# Side-chain changes in a minibinder against a bacterial diphosphokinase

The chosen site on bacterial 2-amino-4-hydroxy-6-hydroxymethyldihydropteridine diphosphokinase, an enzyme of folate synthesis, poses a mixed chemical problem. Leucines and aromatic side chains lie among acidic and basic groups, so a binder must cover nonpolar surface while accommodating charges of both signs. All structures and effects described here are computational predictions, evaluated at the interface rather than measured.

Target sequence: MIQAYLGLGSNIGDRESQLNDAIKILNEYDGINVSNISPIYETAPVGYTEQPNFLNLCVEIQTTLTVLQLLECCLKTEECLHRIRKERWGPRTLDVDILLYGEEMIDLPKLSVPHPRMNERAFVLIPLNDIAANVVEPRSKLKVKDLVFVDDSVKRYK

Starting 65-residue, three-helix binder: QPSYYYKQYEEYLKEVKEFVEKAKRGEASKKEIKNVINFIEDIQRKFGVEDPTFNFFIEELKKLQ

This is the structural model for those sequences.
Amino acid sequence: MIQAYLGLGSNIGDRESQLNDAIKILNEYDGINVSNISPIYETAPVGYTEQPNFLNLCVEIQTTLTVLQLLECCLKTEECLHRIRKERWGPRTLDVDILLYGEEMIDLPKLSVPHPRMNERAFVLIPLNDIAANVVEPRSKLKVKDLVFVDDSVKRYK
Amino acid sequence: QPSYYYKQYEEYLKEVKEFVEKAKRGEASKKEIKNVINFIEDIQRKFGVEDPTFNFFIEELKKLQ
Repeated sequence: MIQAYLGLGSNIGDRESQLNDAIKILNEYDGINVSNISPIYETAPVGYTEQPNFLNLCVEIQTTLTVLQLLECCLKTEECLHRIRKERWGPRTLDVDILLYGEEMIDLPKLSVPHPRMNERAFVLIPLNDIAANVVEPRSKLKVKDLVFVDDSVKRYK
Repeated sequence: QPSYYYKQYEEYLKEVKEFVEKAKRGEASKKEIKNVINFIEDIQRKFGVEDPTFNFFIEELKKLQ
């Protein structure tokens, strides 16, 4: 059993409902148990005011899946919600990203977990800090609470 | 054998390549072009990569806007 963290984001349509639907779908996979959910945050788009704001949250899971199997579940969850939309290249309904997979560093061809630039993203770190403050980020070897920073573009939504 | 994620990644590359060729023929809207650029950025974020092929496609699409 491995404790992992996922980042979820949505910026088009009923953003909150899509996040909730994604969490439900994820929790229904064999080998995934959602054990904690962060508050929702709203992130203002930088430079472009015509796009809707993102809603972001983080999810803690307990999993028996390998990182590759977990990635497959993330991709299938995104595709499930995208199938509701009629435009092939339309705005993305949902993003589901693996943030942390235990304390492991995974560097495979065409896959890096944690993302090498995760520590630069307030929309990741702020909700992650709500549920994982004492978790060690394996690339920096720092706890999430020591990585998180103030960013006025990321505000509590609920 | 290539893993499942590799096959998915390669399918994304193929689909984007086909779209870029369509866009170069003038058969894509500016909205579609922006959407595909965002899709590429999302894929690179999700997989934690900076893929030179995807970066080349982004530059080609930006020229068409």

Each mutant is compared with the parent, the best design up to that point. Changed residues always belong to the binder.

## Phe47 to Tyr

Changing Phe47 to Tyr, at the end of helix 2, is predicted to be harmful. In the parent, Phe47 lies against target Lys110 and forms a backbone hydrogen bond with target Ser112. The added hydroxyl may be poorly accommodated, but the mutant has no reliable pose in which to check this, and Phe stays.

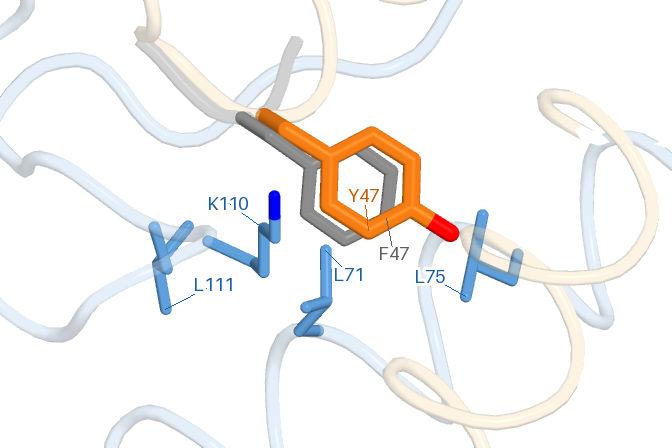
Phe47 to Tyr near target Leu71, Leu75, Lys110 and Leu111, with the old side chain in gray, the new one in orange and target residues in blue. In every panel, a dashed line is a polar contact in that particular model; the description keeps to bonds found in a majority of the models.

## Gln8 to Lys

With Gln8 to Lys in helix 1, the mutant is predicted to bind more tightly. Both side chains touch target Leu75, but Lys adds a salt bridge to target Glu79. Its hydrocarbon stem and charged tip seem to suit this boundary between nonpolar and acidic surface. The mutant becomes the parent.

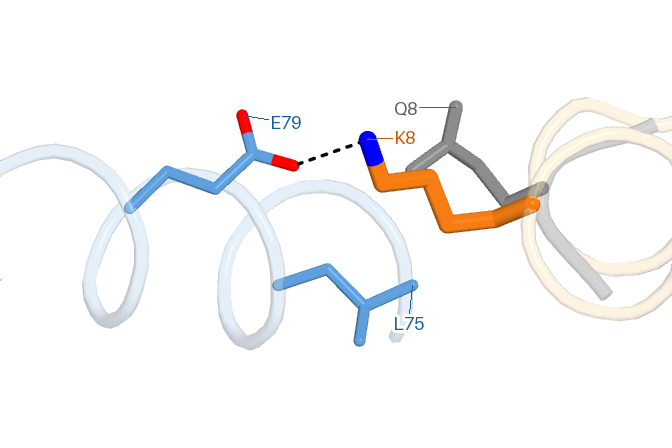
Gln8 to Lys beside target Leu75 and Glu79.

## Tyr5 to Trp

Tyr5 to Trp, in helix 1, is predicted to weaken binding. Trp keeps the contacts with target Leu68, Leu71 and Leu111 and reaches Lys110, but loses the hydrogen bond to the Pro109 backbone. Binder Tyr6 and Arg45 also lose packing. A larger ring apparently cannot make up for the missing hydroxyl, so Tyr is retained.

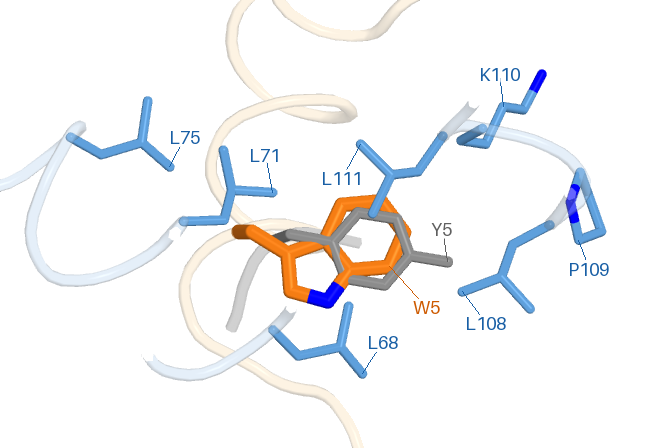
Tyr5 to Trp among target Leu68, Leu71, Pro109, Lys110 and Leu111.

## Tyr4 to Gln, Asn35 to Val, Phe39 to Asn and Glu41 to Asn

Tyr4 to Gln in helix 1, with Asn35 to Val, Phe39 to Asn and Glu41 to Asn in helix 2, is predicted to be very harmful. In the parent, Tyr4 covers target Glu72, Leu75 and Lys76, Asn35 hydrogen-bonds to the Trp89 backbone, Phe39 meets Trp89 and Arg92, and Glu41 only grazes the target. Losing aromatic surface could matter, but the mutant's placement is uncertain and no single change can be blamed. None is kept.

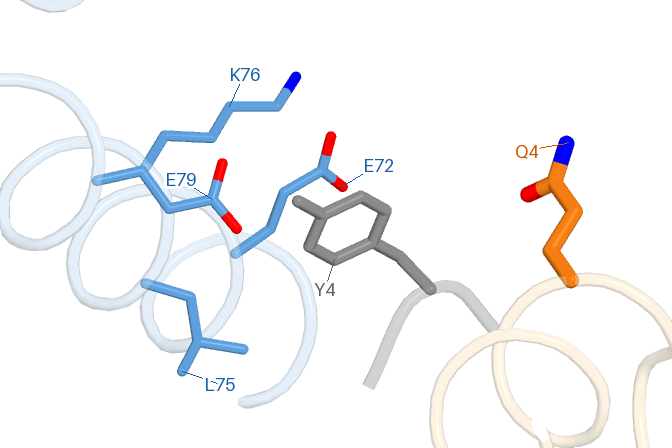
Tyr4 to Gln, overlaid on the parent's pose, near target Glu72, Leu75, Lys76 and Glu79.

## Tyr6 to Arg, Asn35 to Lys, Ile37 to Ala and Phe47 to Val

A mutant combining Tyr6 to Arg in helix 1 with Asn35 to Lys, Ile37 to Ala and Phe47 to Val in helix 2 is predicted to bind far more weakly. It yields no dependable complex and is dropped. Arg puts positive charge where Tyr6 touched target Lys110, and Lys replaces a partner of target Trp89. Ala and Val shrink the side chains that covered target Tyr48 and the Leu71–Leu75 patch, respectively. Any of these could contribute.

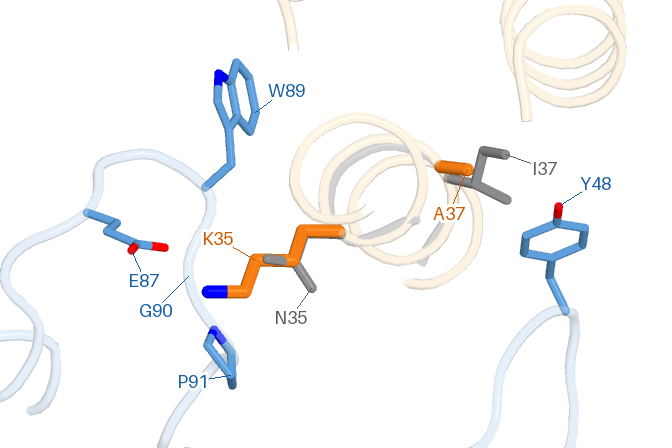
Asn35 to Lys and Ile37 to Ala, overlaid on the parent's pose, near target Tyr48, Trp89, Gly90 and Pro91.

## Asp42 to Tyr and Asp51 to Trp

Together, Asp42 to Tyr in helix 2 and Asp51 to Trp in the following loop are predicted to be strongly harmful. The parent's Asp42 pairs with target Arg92, despite lying near the like-charged Asp95, and Asp51 pairs with target Lys110. Neutral rings cannot form these salt bridges, a plausible cost, although the mutant's pose is unresolved. Both aspartates remain.

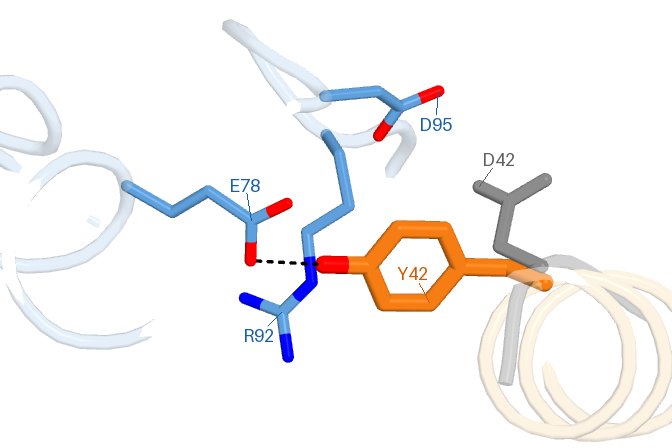
Asp42 to Tyr near target Glu78, Arg92 and Asp95.

## Lys22 to Glu

Reversing a charge in helix 1, Lys22 to Glu, is predicted to be helpful. Lys has no stable target contact, whereas Glu forms a salt bridge with target Arg88. Binder Glu15 gives up its own bridge to that arginine, and Asn35 stops packing against Trp89. Position 22 may simply be the better place for an acid to meet Arg88. The change is carried forward.

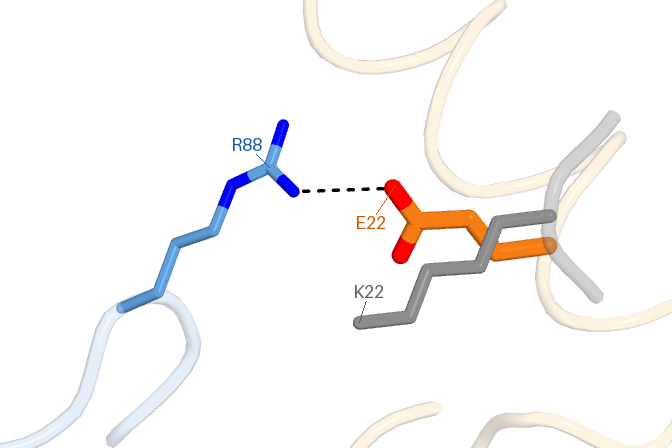
Lys22 to Glu beside target Arg88.

## Phe39 to Tyr

For Phe39 to Tyr in helix 2, the prediction is much weaker binding. Phe rests against target Trp89 and Arg92, but the mutant cannot be placed with confidence. The contacts do not explain so large an effect from a hydroxyl, and the parent is unchanged.

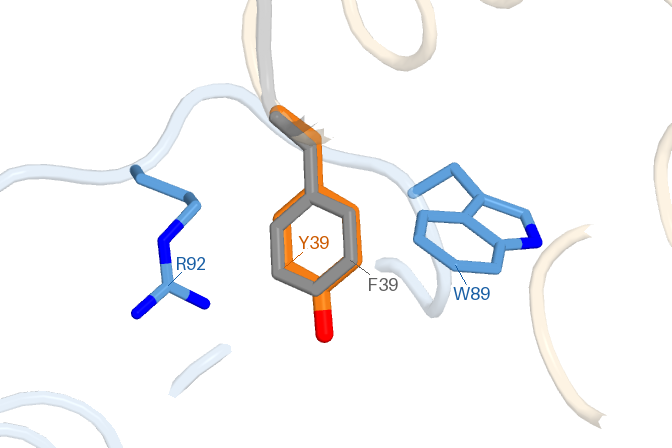
Phe39 to Tyr, overlaid on the parent's pose, beside target Trp89 and Arg92.

## Glu15 to Asp and Gln44 to Phe

Pairing Glu15 to Asp in helix 1 with Gln44 to Phe in helix 2 is predicted to be very harmful. Asp keeps the contact with target Trp89 and adds a salt bridge to Arg88, while Phe, like Gln, only brushes His115. Elsewhere some packing is gained, but the hydrogen bonds from binder Tyr5 to target Pro109 and from binder Gly48 to target Ser112 disappear. These losses may outweigh the new bridge. Neither change is adopted.

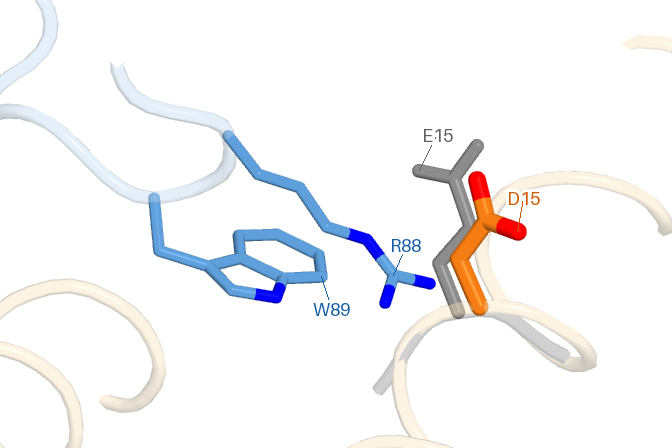
Glu15 to Asp beside target Arg88 and Trp89.

## Tyr6 to Leu, Phe56 to Ser, Lys62 to Glu and Gln65 to Leu

Tighter binding is predicted for Tyr6 to Leu in helix 1, Phe56 to Ser and Lys62 to Glu in helix 3, and Gln65 to Leu at the C-terminus. Leu6 touches target Pro109 as well as Lys110, and Leu65 trades a hydrogen bond to target Tyr48 for packing against it. Positions 56 and 62 show no persistent target contact in this comparison. Better nonpolar fit may explain the gain, but no change is isolated. All four enter the parent.

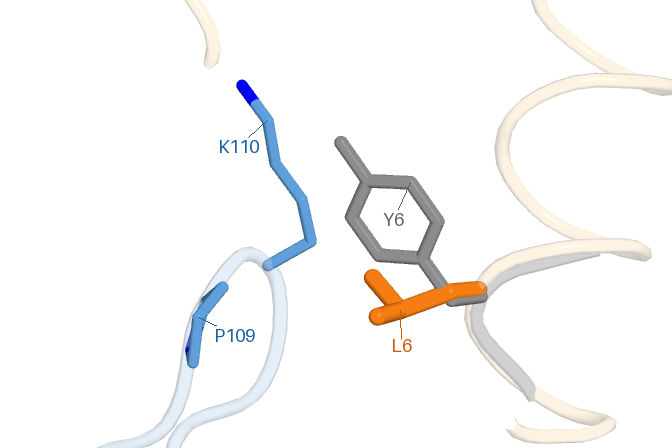
Tyr6 to Leu beside target Pro109 and Lys110.

## Phe39 to Tyr and Thr53 to Glu

Phe39 to Tyr in helix 2, now accompanied by Thr53 to Glu in helix 3, is predicted to be helpful, and both are kept. Tyr preserves the contacts with target Trp89 and Arg92, and binder Glu32 newly touches Trp89. Neither residue at position 53 stably engages the target. Because Tyr39 alone fared much worse in an earlier parent, its effect seems to depend on the surrounding sequence, in a way the contacts leave unexplained.

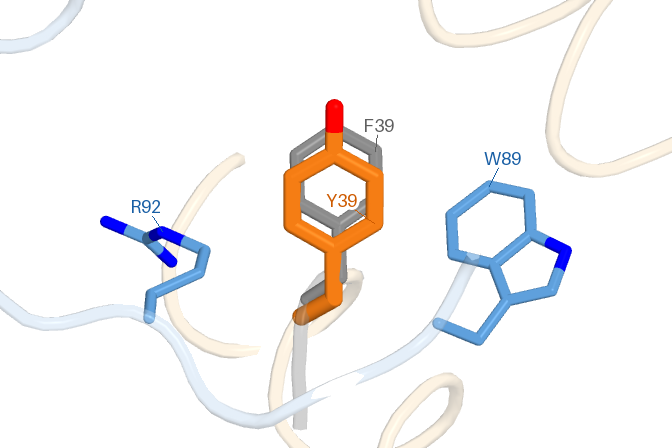
Phe39 to Tyr against target Trp89 and Arg92.

## Tyr5 to His, Phe47 to Glu, Glu50 to Ala and Asp51 to Glu

Combining Tyr5 to His and Phe47 to Glu in the helices with Glu50 to Ala and Asp51 to Glu in the loop is predicted to weaken binding greatly. No credible pose emerges, and the set is discarded. The parent's Tyr5 and Phe47 cover target leucines, where polar replacements probably fit poorly. Ala also removes the acid that pairs with target Arg117, while Glu51 lengthens the one that pairs with Lys110. The effects cannot be separated.

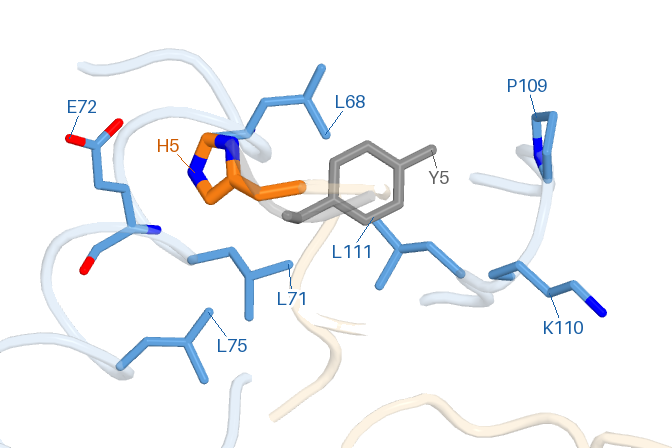
Tyr5 to His, overlaid on the parent's pose, near target Leu68, Leu71, Pro109 and Leu111.

## Phe47 to Ala

Trimming Phe47 to Ala in helix 2 is predicted to be harmful. The backbone hydrogen bond with target Ser112 survives, but contact with Leu71 and Leu75 is gone. Binder Tyr5 also shifts from target Pro109 and Leu111 toward Lys110, and new hydrogen bonds from Tyr4 and Tyr5 do not compensate. The ring probably matters for covering the leucines, and it stays.

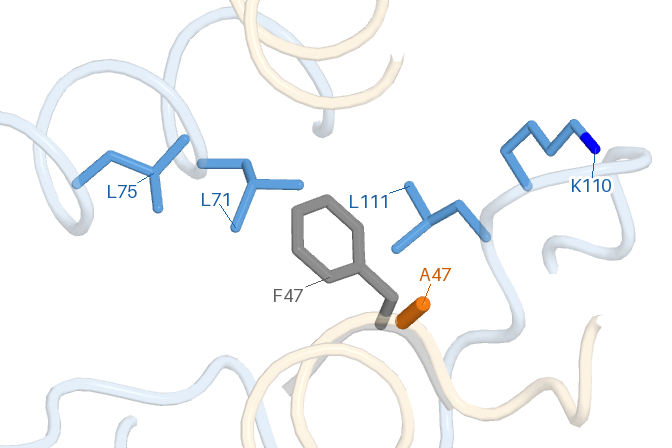
Phe47 to Ala near target Leu71, Leu75, Lys110 and Leu111.

## Tyr5 to Lys and Glu32 to Met

The mutant carrying Tyr5 to Lys in helix 1 and Glu32 to Met in helix 2 is predicted to bind much more weakly. Lys keeps only the contact with target Leu68, losing Leu71, Leu111 and the Pro109 hydrogen bond. Met scarcely reaches target Trp89, which Glu had contacted, and binder Phe47 loses Leu75. A charge among the leucines is the likelier cause, though it is not tested alone. The parent stands.

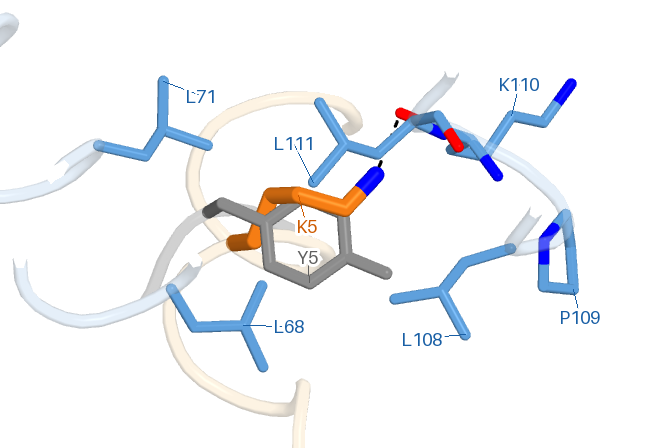
Tyr5 to Lys among target Leu68, Leu71, Pro109 and Leu111.

## Asp51 to Trp

On its own, the loop change Asp51 to Trp is predicted to be strongly harmful and is not kept. The salt bridge with target Lys110 becomes a packing contact. Although binder Tyr5 and Val49 gain packing, the hydrogen bonds to target Pro109 and Ser112 are lost. A small acid thus appears to help position this part of the binder. This change could also suffice to explain the earlier result with Asp42 to Tyr.

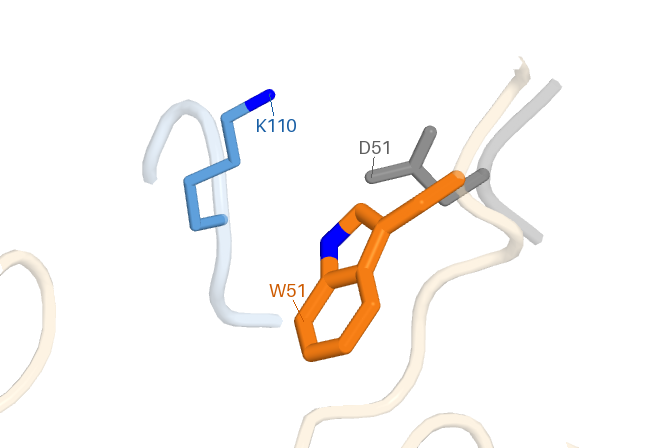
Asp51 to Trp beside target Lys110.

## Phe47 to Leu and Glu50 to Ala

Weaker binding is predicted when Phe47 to Leu in helix 2 joins Glu50 to Ala in the loop. Leu keeps target Leu71 and the Ser112 backbone bond but no longer reaches Leu75, and Ala gives up the salt bridge with target Arg117. Either loss could be responsible, and neither change is retained.

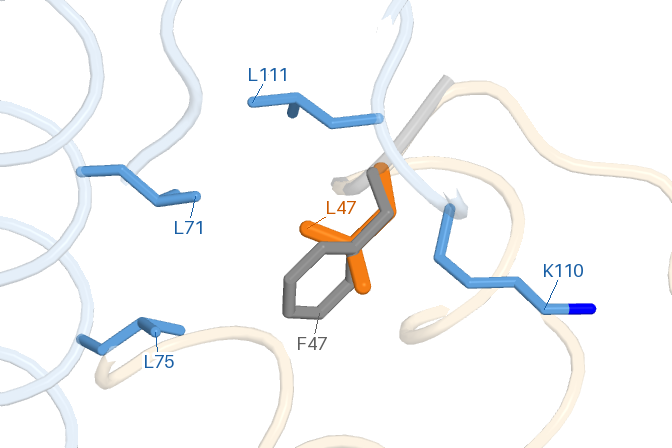
Phe47 to Leu near target Leu71, Leu75, Lys110 and Leu111.

## Phe19 to Met

Phe19 to Met, in helix 1, is predicted to be harmless, though without benefit. Met keeps the contact with target Trp89 and adds Arg88. Binder Glu22 and Ala28 move onto Trp89 as Tyr39 leaves it, suggesting that this surface can be covered in several ways. The parent keeps Phe.

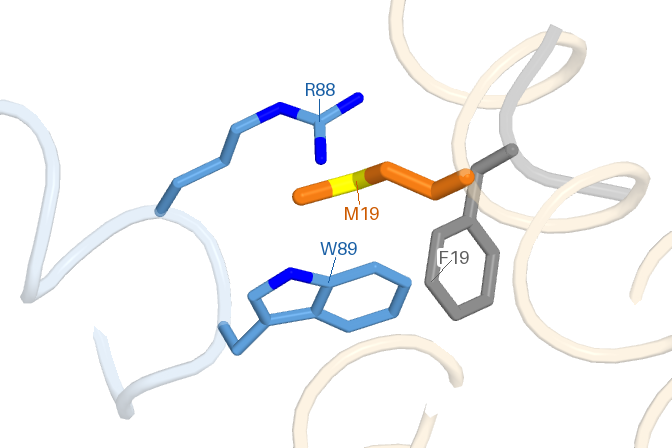
Phe19 to Met beside target Arg88 and Trp89.

## The resulting design

The best design overall carries Tyr6 to Leu, Gln8 to Lys, Lys22 to Glu, Phe39 to Tyr, Thr53 to Glu, Phe56 to Ser, Lys62 to Glu and Gln65 to Leu. It has a confidently modelled interface and is predicted to bind far more tightly than the starting binder.

Final sequence: QPSYYLKKYEEYLKEVKEFVEEAKRGEASKKEIKNVINYIEDIQRKFGVEDPEFNSFIEELEKLL

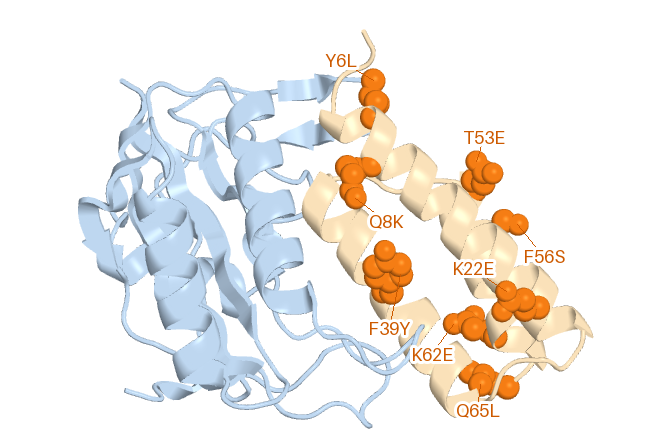
The final complex, with the target in pale blue, the binder in pale orange and side chains that differ from the start as orange spheres.

## What the target wants from a binder

The predictions favor aromatic cover for the target's leucine patch. Tyr suits binder position 5, where it also hydrogen-bonds to the Pro109 backbone, and Phe suits position 47, where smaller or more polar replacements all appear in poorer mutants. Around target Trp89, position 19 accepts Phe or Met, while Tyr at 39 depends on context. Leucines at 6 and 65 fit against target Pro109 and Tyr48, though they were tested only within a group.

The models also favor complementary charges: Lys8 for target Glu79, Glu22 for Arg88 and Asp51 for Lys110. Binder Arg45 and Lys46 pair with target Glu78, Asp95 and Asp97, and binder Glu50 with Arg117, but their individual contributions are untested.

The predictions argue against polar or charged replacements at the leucine patch, Trp at positions 5 or 51, and changes that gain packing while giving up the hydrogen bonds to target Pro109 and Ser112.